# Side-chain swaps in a minibinder against nuclear transport factor 2

The target was nuclear transport factor 2 from Lasiosphaeria.

Target sequence: MKPVGIDPEALELVKYYYEAFNSDRHALDILFRDDSTMSWEGNLWAGTAAITQMLVDLPFHALANEATSCTMQQTMHGGVVASAGNEAAEVLLQYAQTMVLAKDLRGYWYIQYQVVSFVDI

Starting binder sequence: MEIEVDKDVDENGNVTSMEFRAFDDDGNELLYYEKDGIDTESYEQFANILARAAFLIWVRLERRKQ

Predicted complex (target, then binder):
């Protein structure tokens, strides 16, 4: 893993994403544009409104008793790696996330593509 | 593994709420989700996602039993 050459503003976007996801998911709307898409398990949401509403309604809480103990690493793919401990393997449902970040016409970073997948066994 | 998915609908047949429950072969609950204020398209999407999640949880628990 080598995060060399990453624009600091892109790093701040990823930090903001996880902070807003955990505190106020309505605030995620500023990270998406009309051309943004998000896919998860064969489902697709497109555009700021649809993606934001899905994230607000996201069933992570229904999945949550082990959902989010994970180490986060930004790569060229923007993935999320969730880890489970061996004996206290409390994370029964693992997922990975990839974000492709782009600059809009005004030069601001946004999430152009986001893919969430459950990690297969 | 058993999955039970329930919904409420309005007068026009549009979904208004959902409940998802999954159980292992011994009747222990694997996954529970409920949501009021969901529409028909979201119901279908979340039911799909939750079924996949329940399956993965079930497989991991079964592997730990050996």
């Amino acid at each position: 893993m080598k995060p060399v050459g990453i624009d600091p503003e892109a790093l701040e976007l990823v930090k903001y994403y996880y902070e807003a996801f955990n505190s106020d998911r309505h605030a995620l709307d500023i990270l998406f544009r009309d051309d943004s898409t998000m896919s998860w398990e064969g489902n697709l949401w497109a555009g700021t409104a649809a993606i934001t509403q899905m994230l607000v309604d996201l069933p992570f809480h229904a999945l949550a008793n082990e959902a989010t103990s994970c180490t986060m690493q930004q790569t060229m793919h923007g993935g999320v790696v969730a880890s489970a401990g061996n004996e206290a393997a409390e994370v029964l449902l693992q997922y990975a996330q990839t974000m492709v970040l782009a600059k809009d016409l005004r030069g601001y970073w946004y999430i152009q593509y986001q893919v969430v997948s459950f990690v297969d066994i | 593994m058993e999955i039970e998915v329930d919904k409420d609908v309005d007068e026009n047949g549009n979904v208004t709420s959902m409940e998802f429950r999954a159980f292992d072969d011994d009747g222990n609950e694997l996954l529970y989700y409920e949501k009021d204020g969901i529409d028909t398209e979201s119901y279908e999407q979340f039911a799909n996602i939750l079924a996949r999640a329940a399956f993965l949880i079930w497989v991991r628990l079964e592997r730990r039993k050996q």

All structures and binding effects described here were predicted by computation, not measured.

## Contacts with the target's L92 loop

The swap I57->F, in the binder's helix, was disfavored by the calculation relative to the starting design, the first template. I57 had rested against target L92 and L93, whereas the variant could not be placed reliably. A rigid ring may have been too bulky between these leucines.

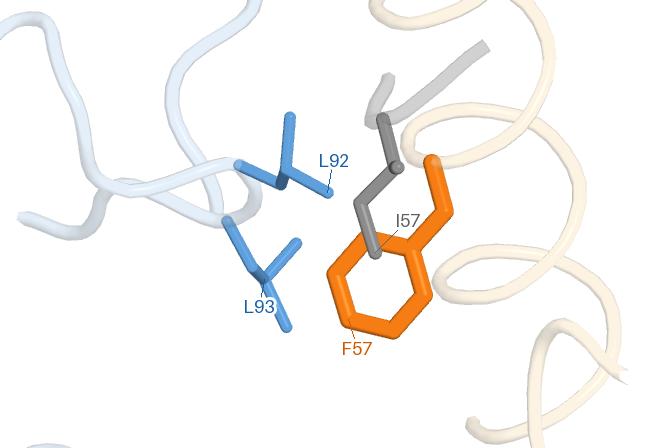
I57->F beside target L92 and L93, with the old side chain gray, the new one orange and target residues blue, as in all close-ups. Only one of the repeated predictions is pictured each time, with dashes for its possible hydrogen bonds; some don't hold up in repeat predictions, and the text doesn't count them.

L61->P, a turn further along, was expected to hurt binding. Binder L61 had touched target L92, and with proline the binding mode became uncertain. Proline lacks a backbone NH and probably distorted the helix.

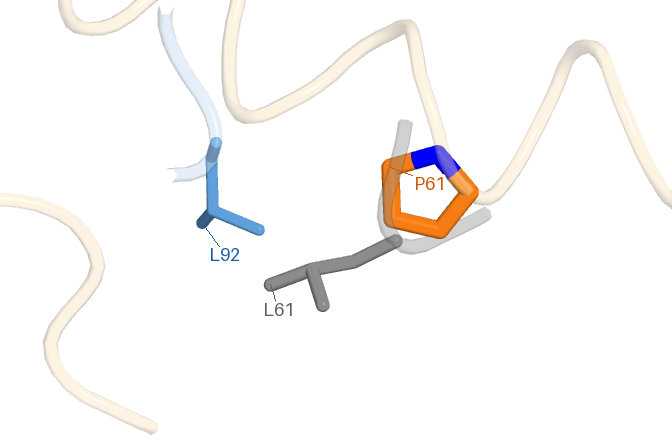
L61->P near target L92.

## Around target W45, D57 and P59

K35->F, on the binder's third strand, gave a predicted loss. The lysine had lain against target D57 and formed a salt bridge with it, which phenylalanine cannot do. That may explain why no dependable complex emerged.

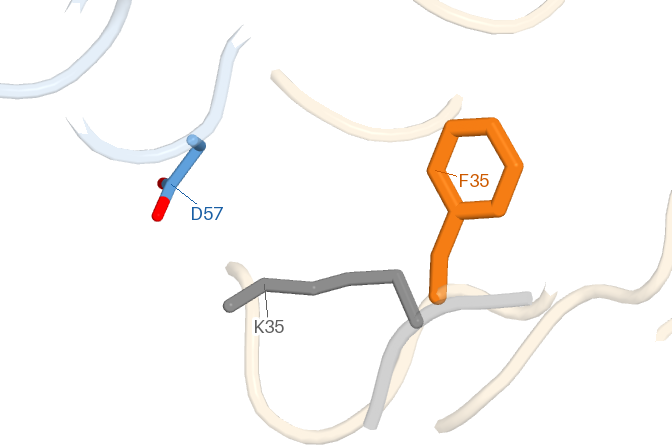
K35->F by target D57, with the variant laid onto the earlier design's pose.

With F46->I in the binder's helix, the modelled interface deteriorated. The ring had covered target M54 and D57, and the variant's position was unresolved. A shorter, branched side chain presumably could not replace that broad face.

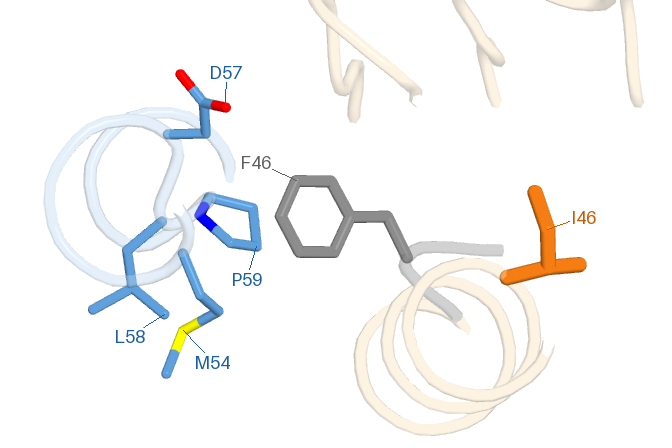
F46->I near target M54, D57, L58 and P59, with the variant overlaid on the earlier pose.

The calculation disfavored L31->F/Y33->N/L61->M. On the binder's third strand, L31 had made no lasting contact and Y33 had leaned on target P59, while L61 in the helix had met target L92. The variant had no trustworthy pose, and the three effects could not be separated.

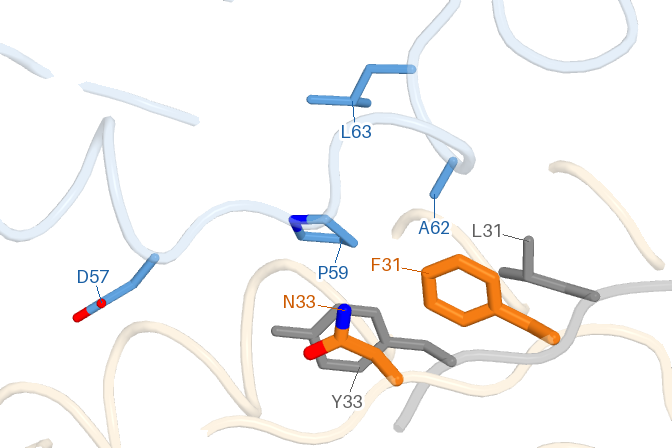
L31->F and Y33->N with target D57, P59, A62 and L63.

Q45->K, early in the binder's helix, brought a predicted gain and became the template. Lysine kept glutamine's packing against target N43 and W45, but hydrogen-bonded to the backbone of target L44 instead of to W45. Its long chain and terminal amine seemed to suit this strand.

Contacts also shifted elsewhere. Binder F46, I49 and R52 picked up target W45, N43 and E41, respectively, while binder I57, R60 and R63 lost packing against target L93, Q94 and I121. The benefit may therefore have included a resettling of the helix.

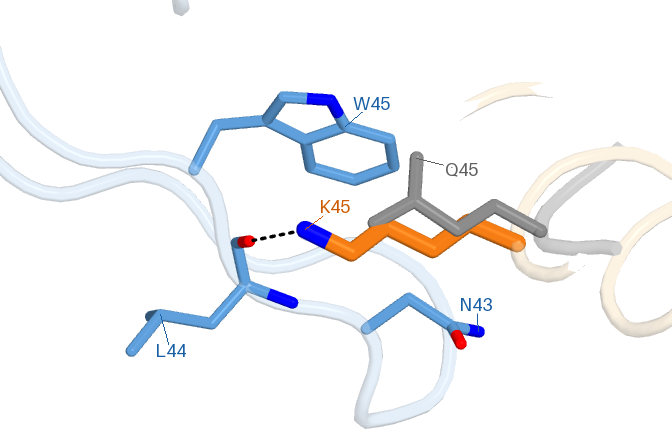
Q45->K beside target N43, L44 and W45.

R52->S, in mid-helix, left predicted binding about the same, and the template was retained. Serine still touched target E41 but lost arginine's salt bridge to it, while binder R60 gained a hydrogen bond to target Q94. The bridge was either dispensable or compensated.

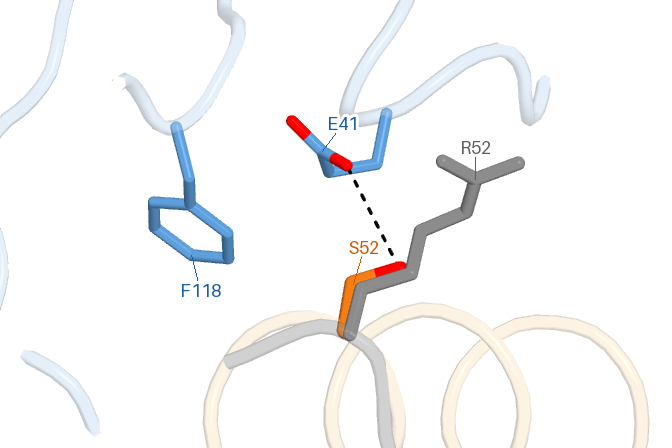
R52->S with target E41 and F118.

F46->H was strongly disfavored by the calculation. In this template, binder F46 had nestled among target W45, M54, D57 and L58, but the histidine variant found no convincing placement. Together with the isoleucine result, this suggested a need for a larger, mostly nonpolar ring.

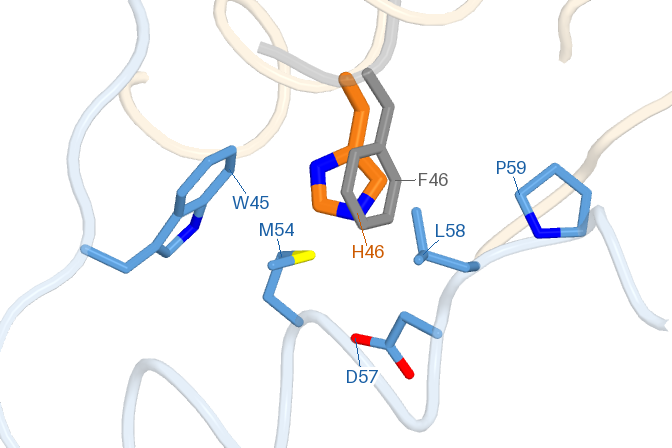
F46->H among target W45, M54, D57, L58 and P59.

A large predicted loss followed Y33->N, now made alone. The binder's tyrosine had packed against target P59 and hydrogen-bonded to the backbone of target D57. Asparagine left the complex poorly defined, plausibly because it lacked the ring's reach and nonpolar surface.

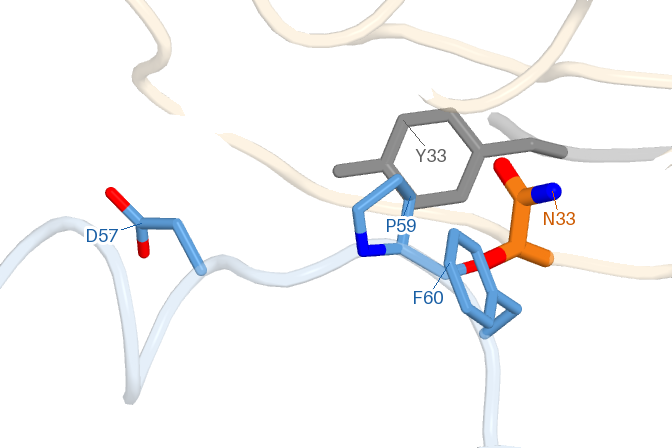
Y33->N near target D57, P59 and F60.

## Along the binder's helix, from target N43 to the C terminus

K45->Q/N48->R/R63->K was expected to hurt. Binder Q45 returned to hydrogen-bonding with target W45 instead of the L44 backbone. R48 only grazed target N43, to which N48 had hydrogen-bonded, and K63 lost arginine's bond to the target I121 backbone.

Binder F46, I49 and L56 also lost packing against target W45, N43 and D120, respectively. Reversing the earlier swap at position 45 likely contributed, although its share was not isolated.

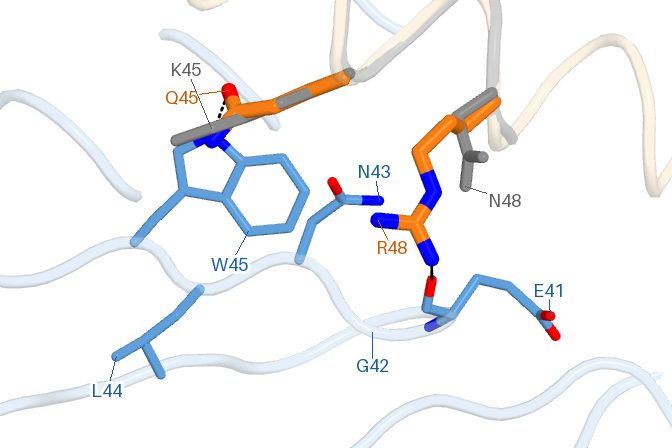
K45->Q and N48->R along target E41, G42, N43, L44 and W45.

The modelled interface also deteriorated with N48->T/L56->I/R60->M. Binder T48 lost the hydrogen bond to target N43, and binder I49 stopped packing there. I56 kept target L93 and F118 but exchanged D120 for I121. Where R60 had lain against target L92, methionine merely brushed L92 and I121. Contacts thus loosened at both ends of the helix, with no single swap identifiable as the cause.

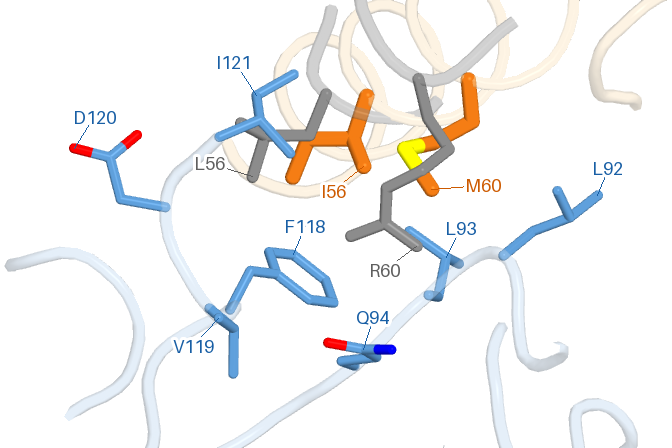
L56->I and R60->M near target L92 to Q94 and F118 to I121.

V59->K was favored by the calculation and was carried forward. This valine, late in the binder's helix, had had no persistent partner, whereas lysine reached target D120 and formed a salt bridge. The longer, positive side chain apparently put an idle position to use without sacrificing a contact.

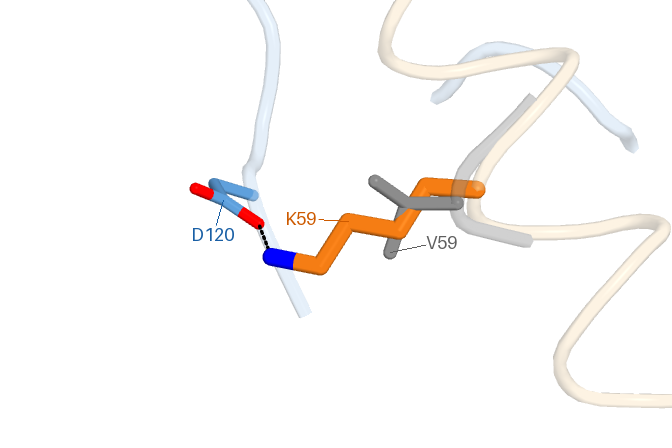
V59->K with target D120.

R63->H made no appreciable predicted difference and was not adopted. The binder's arginine had hydrogen-bonded to the backbone of I121, the target's last residue, while histidine made no stable contact. This peripheral bond seemed to contribute little.

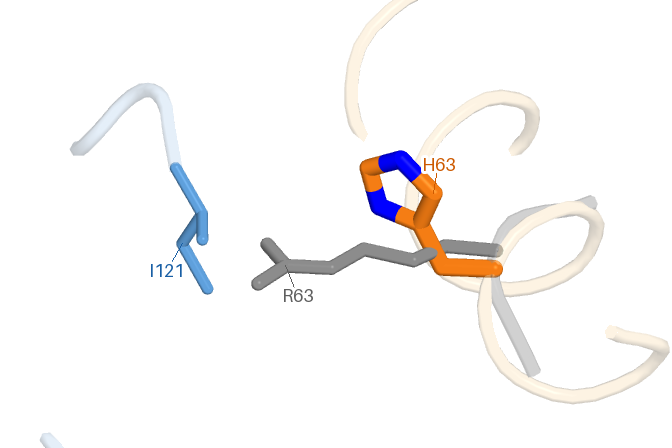
R63->H near target I121.

## Around target F60 and F118

With A53->F, the modelled interface deteriorated sharply. This alanine in the binder's mid-helix had sat against target F60, L93 and F118. Phenylalanine kept L93 and F118 but met P59 instead of F60, and binder I49 lost both F60 and F118. The ring probably crowded a site that a methyl group already filled.

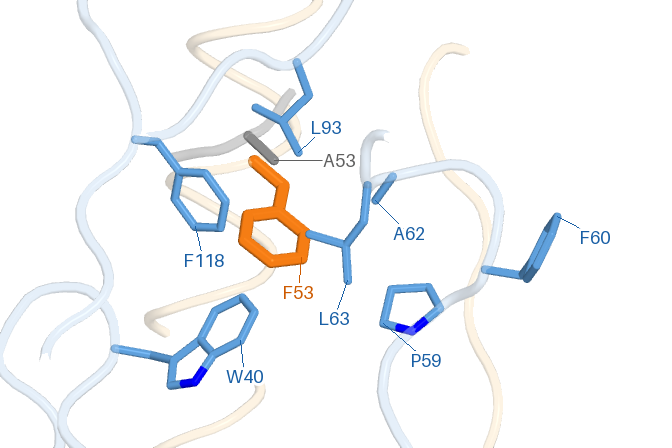
A53->F among target W40, P59, F60, A62, L63, L93 and F118.

Y33->F/F46->Y/L50->F was expected to help and became the template. Binder F33 lay against target D57, giving up tyrosine's backbone hydrogen bond and P59 contact. Y46 kept target W45, M54 and D57, lost L58 and added a hydrogen bond to D57. In the helix, F50 spread over target L58, P59 and F60, where leucine had reached only F60, and binder L31 newly met P59 and F60.

Fuller coverage of this nonpolar loop and the new hydrogen bond were both plausible causes, but no swap could be credited individually. Unlike the earlier substitutions at positions 33 and 46, these preserved the six-membered rings.

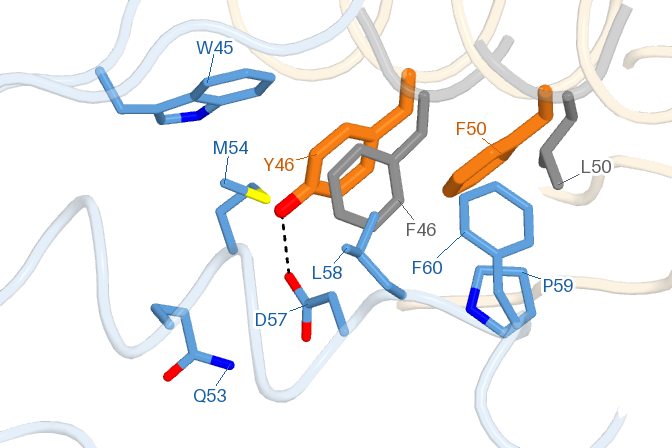
F46->Y and L50->F with target W45, Q53, M54, D57, L58, P59 and F60.

## A binder loop and the target's W40 patch

Predicted binding was essentially unchanged by N14->D, and the template stayed as it was. Neither side chain in this binder loop made sustained contact with the target, so the added charge presumably had little to act on.

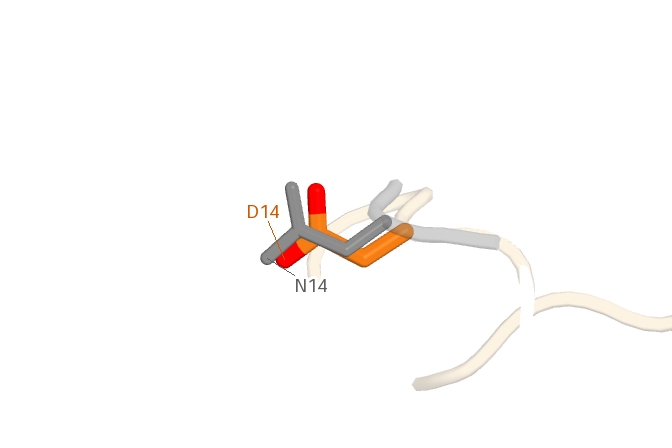
N14->D, with no target residue close enough to be drawn.

I49->E produced a large predicted loss. The isoleucine in the binder's helix had fitted against target W40, N43, W45 and F118, and the variant could not be positioned with confidence. Burying a carboxylate in this largely aromatic patch would likely be costly.

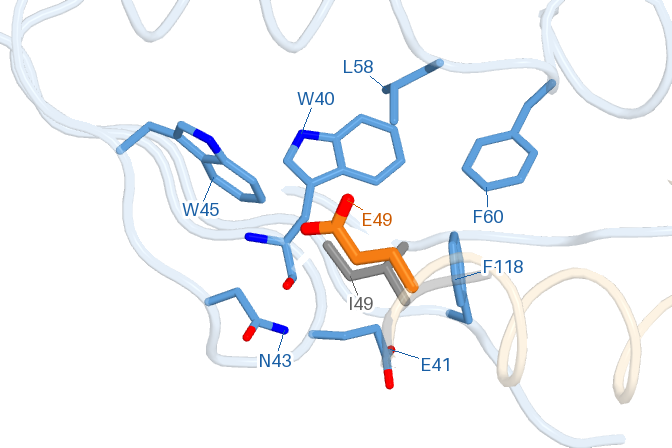
I49->E near target W40, E41, N43, W45, L58, F60 and F118, with the variant laid onto the earlier pose.

## The resulting design and the target's preferences

The best design carried Y33->F/Q45->K/F46->Y/L50->F/V59->K. The calculation favored it strongly over the start and modelled its interface with confidence.

Final binder sequence: MEIEVDKDVDENGNVTSMEFRAFDDDGNELLYFEKDGIDTESYEKYANIFARAAFLIWKRLERRKQ

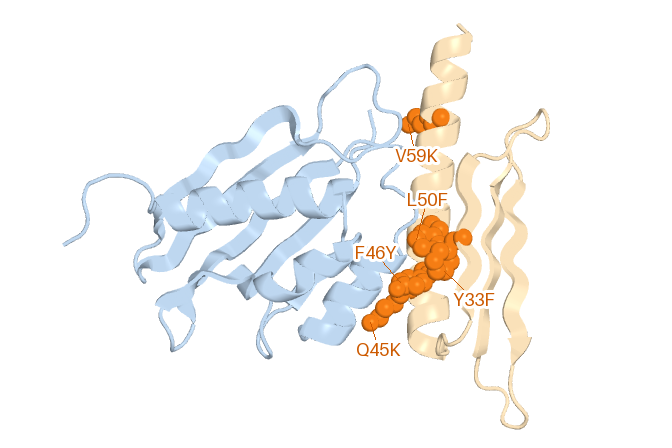
The final complex, with the target pale blue, the binder pale orange and side chains that differ from the start as orange spheres.

The predictions favored a closely fitted nonpolar core. Binder I49 supplied an aliphatic side chain against target W40, W45 and F118, and A53 a small one against F60, L93 and F118. Binder L56, I57 and L61 continued this surface across target L92 and L93. The target's M54 to F60 stretch appeared to suit phenylalanine or tyrosine at binder positions 33 and 46, with F50 supported only as part of a combined change.

Around this core, the predictions favored lysines at binder position 35 for target D57, at 45 for the L44 backbone and at 59 for D120. Binder N48 and R60 made modelled contacts but were never varied alone, while positions 14, 52 and 63 tolerated the single swaps tried.

The changes most strongly disfavored were negative charge at binder position 49, bulk at 53 and smaller polar residues at 33 or 46. The calculation also advised against isoleucine at 46, phenylalanine at 35 or 57, and proline within the helix at 61.